Substitutions in a minibinder against a Uma2 family endonuclease

The target is a Uma2 family endonuclease from Actinomycetota, or possibly one domain of it.

Target sequence: MHPRGGPMTHATQAVPGERPMSWDEYDSLGPDIRGEYIDGNLVVSPSPARTHQRICRRLANLIEAVVPDGIEVDEGWAWKPGRDEFVPDVLVYPHTDETVRFTGMPLLAVEVLSTNRGDDLVRKTTKYAEVGLRHYWIVDPRDHLLDAYELQGGVYHRTGRLLDDESGELSFGAVTVKIDLGDLLGS

Starting binder sequence: MIKIKISELEGGVYAIEIRNEDTDKSVILFVNAKEAKEIEDGSTEEVLEEILKHLSKKARDYIKKLIKR

Computed backbone of the complex, before any changes:
């Protein structure tokens, strides 16, 4: 119960629950299921809001405009670095002939926060560090921030931040992206 | 000296920034609301020990090196 109250966490769940299954079962669900495979479970997320999709597309376009040849940018493409399969909001990766999921190491993954994704994001961030994802950005549309992180020693360090309506540059590796946060997050 | 800052992000995500004020180096960790509440109830040293318990050995070793000075 939570307008404040409530002692129980069940009242806030808007995301369908996790369902244990084998990789083969998950893989057989086909493309119509929007989900991730994490710790042996199908994890289904709610359909994203229109604004969330726009932020992802705008950011992907900004990044794509500046990456060198042979580096690709997609929204919502599955990434399977090992046992788990994730679907980051934006993935920046070296060219591949793979079509179903990327199994290599991306240059950057981006997560755009939304309601009811917190527990997934905490777990996914831990797993991203474990598999060695070097560059990781988080966009928080509610609090109007974009943080850029880089992995060192198994933990992320913040290397850049934009707040509110700031314009600035954020980098991952040798790539620098000019971002107007107000334009990125605007309606 | 070590400073710990906990910030709430959208979706019930909490960012924990552990900063060495003498070197200006920091690390960031993410926890959920339950974990954040457990951590907030202690002193700086107790909070740090609790955070370290939830990390891999590699991450703990790196953070210990970062904050040691």
């Amino acid at each position: 119960m939570h307008p404040r109250g409530g002692p129980m966490t069940h009242a806030t769940q808007a995301v369908p629950g996790e369902r244990p299954m084998s990789w083969d079962e998950y893989d057989s669900l086909g493309p119509d299921i929007r989900g991730e495979y994490i710790d042996g479970n199908l994890v289904v997320s709610p359909s994203p809001a229109r604004t969330h999709q726009r932020i992802c597309r705008r950011l992907a376009n900004l990044i794509e405009a500046v990456v060198p040849d042979g580096i690709e940018v997609d929204e919502g493409w599955a990434w399977k670095p090992g046992r788990d399969e994730f679907v980051p909001d934006v993935l920046v990766y070296p060219h591949t002939d793979e079509t179903v999921r990327f199994t290599g190491m991306p240059l950057l993954a981006v997560e755009v926060l939304s309601t009811n994704r917190g527990d997934d994001l905490v777990r996914k961030t831990t797993k991203y560090a474990e598999v060695g994802l070097r560059h990781y950005w988080i966009v928080d549309p509610r609090d109007h921030l974009l943080d850029a992180y880089e992995l060192q020693g198994g933990v992320y360090h913040r290397t850049g931040r934009l707040l509110d309506d700031e314009s600035g540059e954020l980098s991952f590796g040798a790539v620098t992206v000019k971002i107007d946060l107000g334009d990125l997050l605007g309606s | 000296m070590i400073k710990i800052k906990i910030s709430e992000l959208e979706g019930g995500v909490y960012a924990i920034e552990i900063r060495n004020e003498d070197t200006d180096k920091s690390v960031i960790l993410f926890v959920n609301a339950k974990e954040a509440k457990e951590i907030e109830d202690g002193s700086t040293e107790e909070v740090l020990e609790e955070i370290l318990k939830h990390l891999s050995k590699k991450a703990r070793d790196y953070i210990k090196k970062l904050i040691k000075r």

The site on the target includes loops at L113 to R117 and P141 to D143, a helix bearing G118, L121, V122 and T125, and strands bearing I138, D140, Y149 and V155 to R158. The binder faces it with three strands and its third helix. The binder has 69 residues, so every residue numbered above 100 belongs to the target. All structures and outcomes here are computed by a model, and none is measured.

Each mutant carries one binder substitution and is compared with the reference, the best design so far, which at first is the starting binder.

Mutant 1. What does A to Q at position 59, in the third helix, do?

Prediction: Binding is expected to stay about the same, and the reference is unchanged. A59 only grazes the target's G153, G154 and V155. Glutamine rests against G154 and V155 and hydrogen bonds to the G154 backbone, but these added contacts bring no clear benefit.

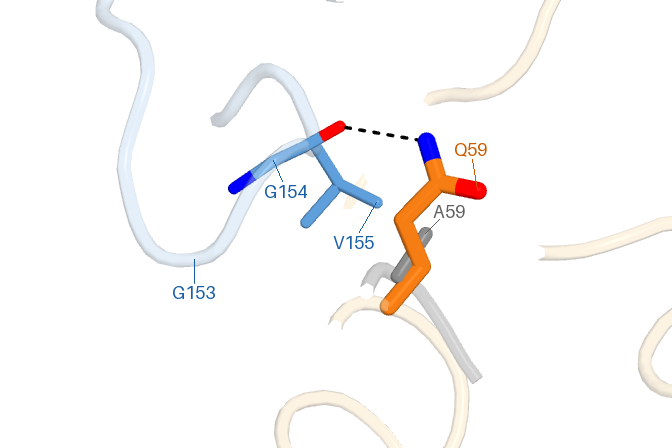
A to Q at position 59 beside G153, G154 and V155, with the old side chain gray, the new one orange and target residues blue. Dashes in these pictures mark polar contacts in a single prediction; the text goes by what most predictions agree on, which may be fewer bonds.

Mutant 2. How does K to E at position 25, in the third strand, fare?

Prediction: It comes out ahead in the prediction and becomes the reference, so E25 is carried forward. Neither lysine nor glutamate keeps a steady contact with the target, so contacts do not explain the gain. The charge reversal may act at longer range or on the binder's own fold.

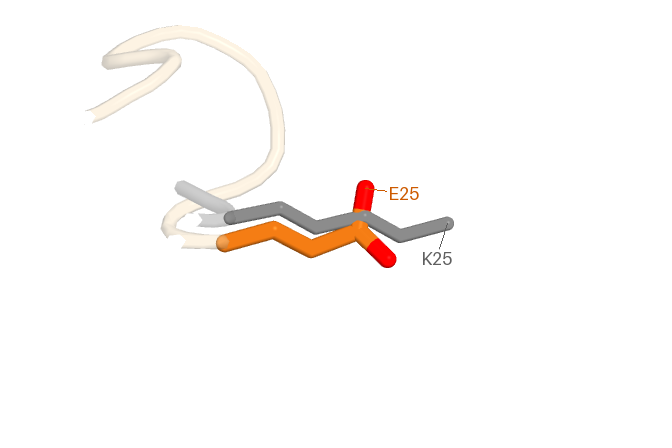
K to E at position 25, with no target residue near enough to draw.

Mutant 3. What follows from L to I at position 9, in the first strand?

Prediction: The mutant is predicted to bind far worse. L9 lies against the target's L113, and its backbone hydrogen bonds to R142. With isoleucine, the model cannot place the binder reliably. The two side chains are equal in size, which suggests that branching next to the backbone is the difficulty.

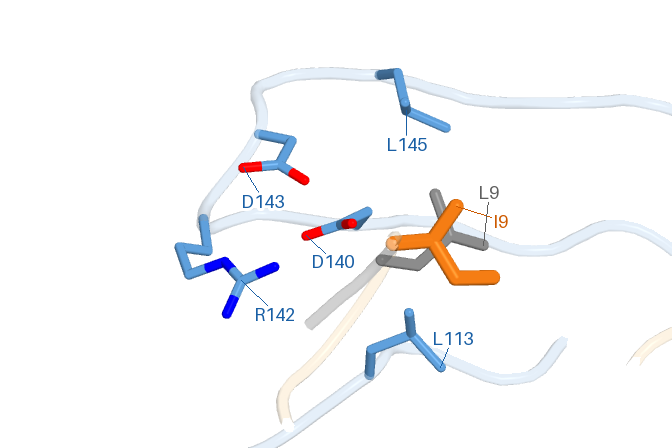
L to I at position 9, near target residues L113, R142 and L145.

Mutant 4. What is the effect of A to E at position 59?

Prediction: This mutant is far less likely to bind, by the model. Alanine's light touch on the target's G153 to V155 gives way to an uncertain binding arrangement. Since the similarly shaped glutamine is tolerated, the likely cost is a negative charge held near backbone carbonyls and a valine.

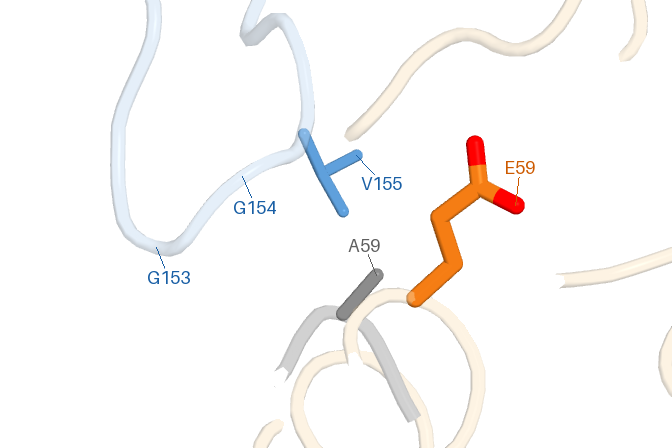
A to E at position 59, near target residues G153, G154 and V155.

Mutant 5. What happens with R to P at position 19, in the second strand?

Prediction: It comes out about level in the prediction and is not kept. R19 sits near the target's R158, a like charge, while proline makes no lasting contact. Elsewhere, the binder's S26 trades a backbone hydrogen bond to H157 for one to R158, F30 replaces V13 against V122, and Y62 loses its hydrogen bond to Q152. Gains and losses may cancel.

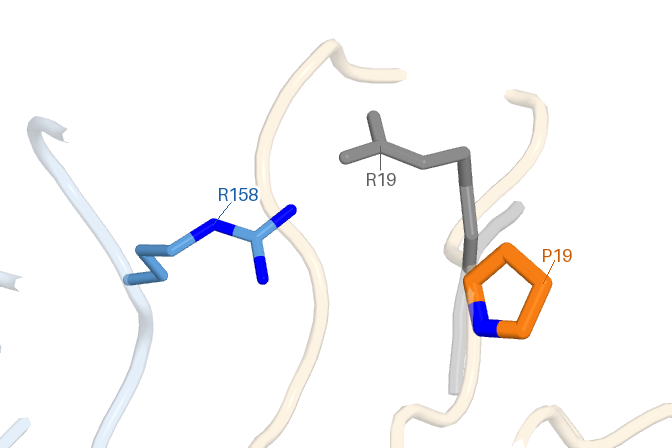
R to P at position 19, near target residue R158.

Mutant 6. How does K to T at position 58, in the third helix, compare?

Prediction: Threonine is predicted to bind worse. K58 leans on G153 in a target loop, which T58 scarcely reaches. Lysine's long side chain probably supplies surface contact that a short, branched one cannot.

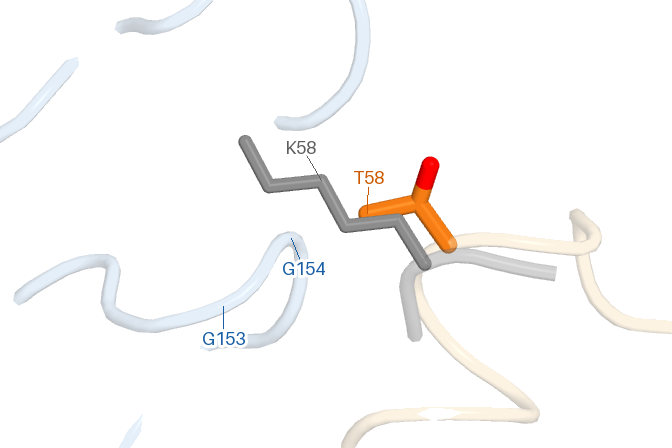
K to T at position 58, near target residues G153 and G154.

Mutant 7. What does I to L at position 28, in the third strand, do?

Prediction: It falls far behind in the prediction. I28 sits against the target's Y149 and pairs backbone to backbone with Y156, as neighboring strands of a sheet do. The leucine mutant yields no dependable complex. Leucine's shape may fit poorly against Y149 and unsettle that pairing.

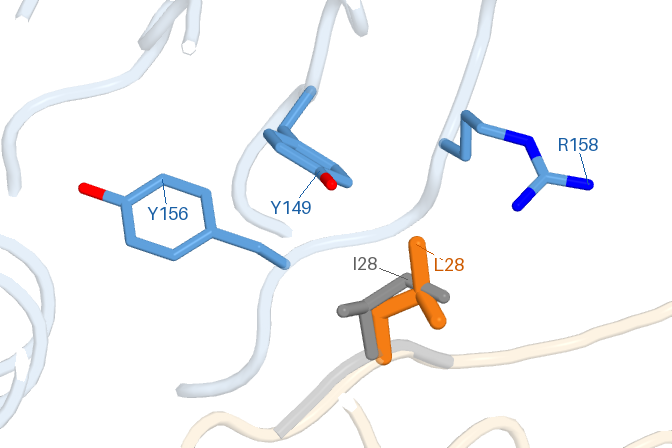
I to L at position 28, near target residues Y149, Y156 and R158.

Mutant 8. What comes of E to F at position 10, in the first strand?

Prediction: By the model, the mutant is less likely to bind. E10 lies against the target's L113, S114, T115 and R142 and hydrogen bonds to the R142 backbone. Its own backbone bonds to D140, despite the two acids being close. Phenylalanine keeps the packing and the D140 bond and adds P141, but the bond to R142 goes, as does the salt bridge from binder E17 to R158. These polar losses seem to outweigh any relief from repulsion.

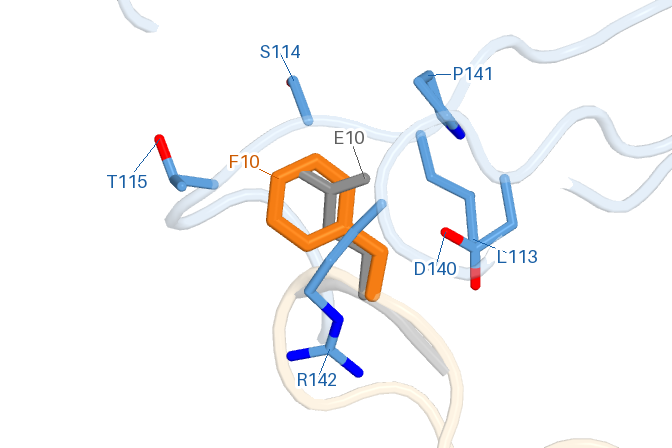
E to F at position 10, near target residues L113 to T115 and D140 to R142.

Mutant 9. What about E to R at position 10?

Prediction: Arginine is predicted to bind much worse. A positive charge might seem a natural partner for the target's D140, yet the model finds no convincing placement. Glutamate also lies against R142, so arginine may swap one repulsion for another while giving up the bond to that residue's backbone.

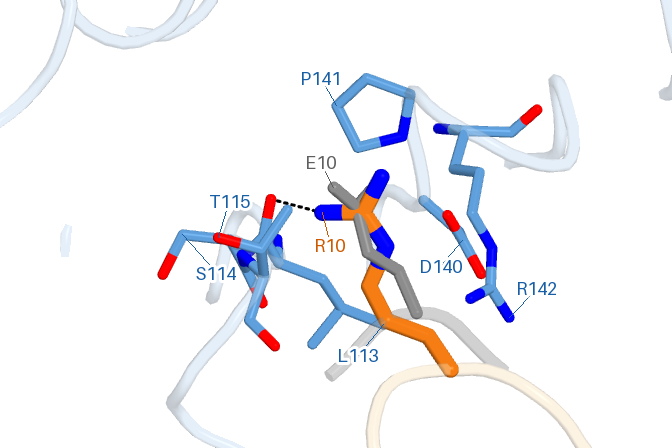
E to R at position 10, near target residues L113, S114, D140 and R142.

Mutant 10. How does N to D at position 32, in the loop after the third strand, fare?

Prediction: It comes out behind in the prediction. N32 brushes the target's D119 and V122. Aspartate has nearly the same shape but puts a negative charge beside D119, so repulsion is a plausible cause. In addition, binder K5 comes near the like-charged R161, and binder I63 loses contact with V155.

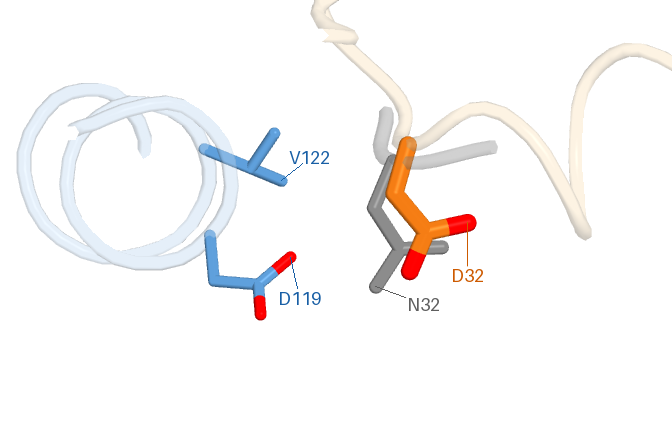
N to D at position 32, near target residues D119 and V122.

Mutant 11. What is the result of E to K at position 10?

Prediction: The model makes this mutant far less likely to bind. Where glutamate nestles between the target's L113 and R142 loops, lysine leaves the binder's position unresolved. Like arginine, its side chain cannot accept a hydrogen bond and may be repelled by R142.

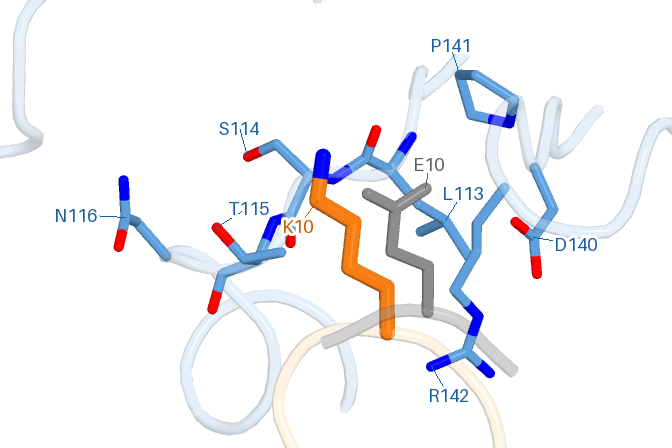
E to K at position 10, with the mutant laid onto the earlier design's pose near target residues L113 to N116 and D140 to R142.

Mutant 12. What does F to Y at position 30, in the third strand, do?

Prediction: The mutant is predicted to bind far worse. F30 fits against the target's T125, I138 and Y149, whereas the tyrosine version has no reliable bound structure. The only addition is a hydroxyl, which probably lacks room or is costly to bury in this largely nonpolar patch.

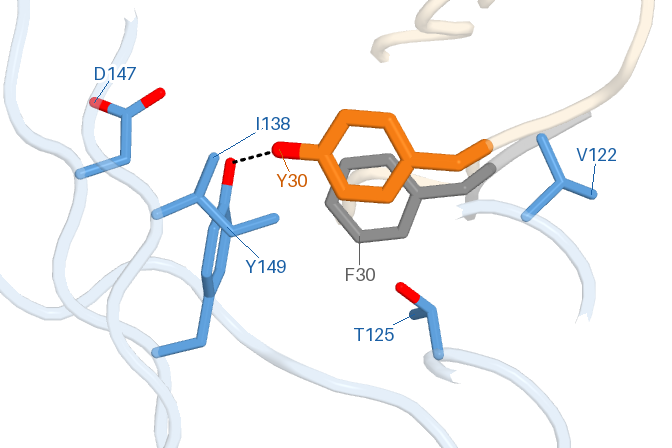
F to Y at position 30, near target residues V122, T125, I138, D147 and Y149.

Mutant 13. What happens with G to D at position 11, in the loop between the first two strands?

Prediction: Aspartate comes out far behind in the prediction. G11 makes a backbone hydrogen bond with the backbone of the target's G118, and the mutant cannot be placed with confidence. Having no side chain, glycine may allow a tight turn and a close approach that aspartate obstructs.

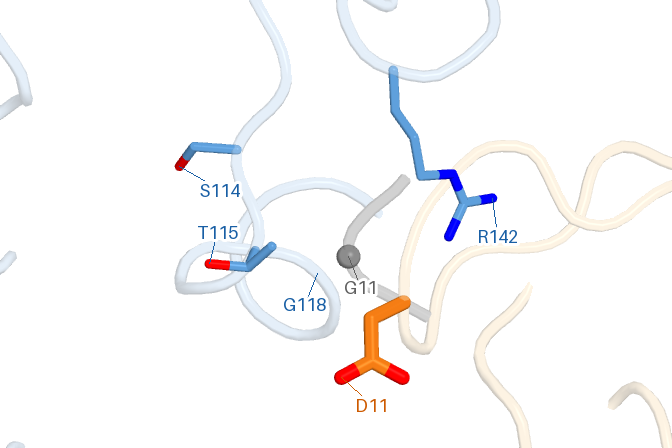
G to D at position 11, with the mutant laid onto the earlier design's pose near target residues S114, T115, G118 and R142.

Mutant 14. How does L to V at position 9 compare?

Prediction: With valine the design is much less likely to bind, by the model. No trustworthy arrangement replaces leucine's contacts with the target's L113 and R142. Valine and isoleucine both branch at the first side-chain carbon, so this spot appears to need leucine's more distant fork.

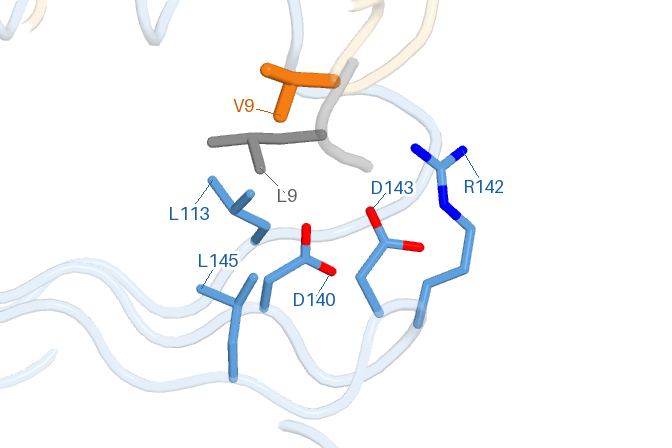
L to V at position 9, near target residues L113, R142 and L145.

Mutant 15. What follows from I to Y at position 28?

Prediction: The mutant is predicted to bind far better and becomes the reference, carrying Y28 along with E25. Tyrosine preserves isoleucine's contact with the target's Y149 and the backbone pairing with Y156. It also lies against H157 and R158 and hydrogen bonds to R158, while binder E17 loses its salt bridge to that arginine. A flat ring with a polar tip seems to cover this strand surface as neither isoleucine nor leucine can.

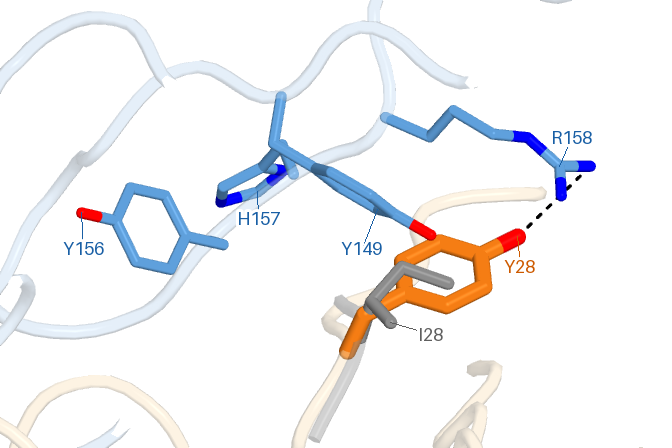
I to Y at position 28, near target residues Y149, Y156, H157 and R158.

Mutant 16. What is the effect of E to Y at position 10?

Prediction: It lands far behind the reference in the prediction. Tyrosine still touches the target's L113 but leaves glutamate's other partners, settling against L121, I138, L145 and D147 and hydrogen bonding to D147 and Y149. Binder L29 and F30 gain contacts with V155 and V122, respectively. However, binder E8 loses its salt bridge to R142, and L9 lets go of both L113 and R142. The new contacts apparently cannot repay the loss of the first strand's original hold.

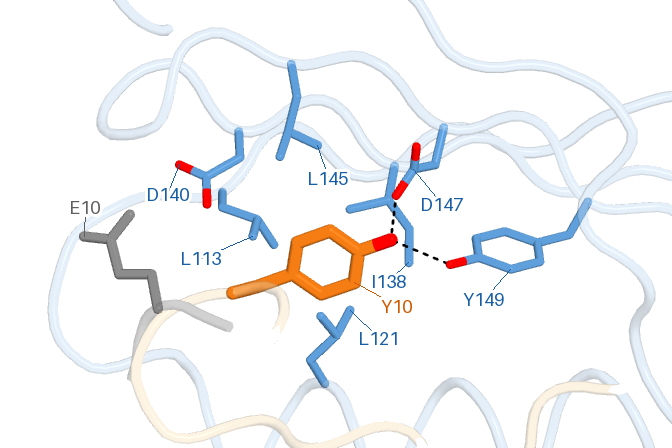
E to Y at position 10, with the old binder laid onto the new pose near target residues L113, L121, I138, L145, D147 and Y149.

Mutant 17. What does A to L at position 59 do?

Prediction: Leucine is predicted to bind much worse. It presses on the target's G154 and V155, which alanine only skims, and binder L29 also meets V155. Meanwhile, binder K58 loses G153 and I63 loses V155. Size alone is an unlikely cause, given the result with glutamine, but leucine's branched bulk may displace its helix neighbors from the target.

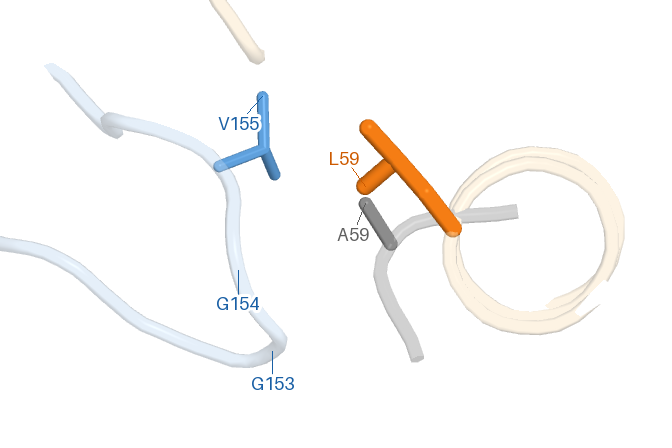
A to L at position 59, near target residues G153, G154 and V155.

Mutant 18. How does Y to M at position 62, in the third helix, fare?

Prediction: By the model, this mutant is far less likely to bind. Y62 covers the target's Q152, G153, V155 and H157 and hydrogen bonds to Q152 and H157. Methionine retains only the contacts with G153 and V155. Both ring and hydroxyl may matter, though this substitution does not separate them.

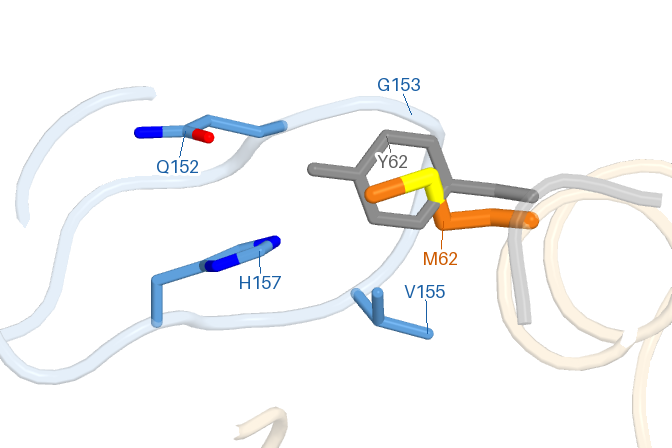
Y to M at position 62, near target residues Q152, G153, V155 and H157.

The best design overall is mutant 15, which combines K to E at position 25 with I to Y at position 28. It is predicted to bind far better than the starting binder, and its interface is modelled with confidence.

Final binder sequence: MIKIKISELEGGVYAIEIRNEDTDESVYLFVNAKEAKEIEDGSTEEVLEEILKHLSKKARDYIKKLIKR

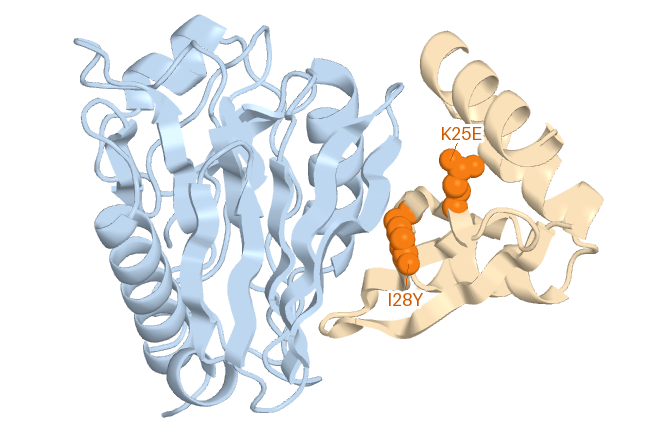
The whole final complex, with the target pale blue, the binder pale orange and the changed side chains, E25 and Y28, as orange spheres.

The predictions favor a binder whose third strand pairs with the target's strand at Y156, with tyrosine at position 28 reaching Y149, H157 and R158, and phenylalanine at position 30 against T125, I138 and Y149. Around the target's L113, G118 and R142, they favor leucine at position 9, glutamate at 10 and glycine at 11. In the third helix, they favor a long side chain such as lysine at 58, alanine or glutamine at 59, and a hydrogen-bonding tyrosine at 62. Glutamate is preferred to lysine at 25, without a steady contact to explain it.

The predictions disfavor isoleucine or valine at 9, positive or aromatic residues at 10, leucine at 28 or 59, an added hydroxyl at 30, and acidic residues at 11, 32 or 59. In these models, extra contacts are no guarantee of improvement, especially when the first strand or third helix gives up its own contacts in exchange.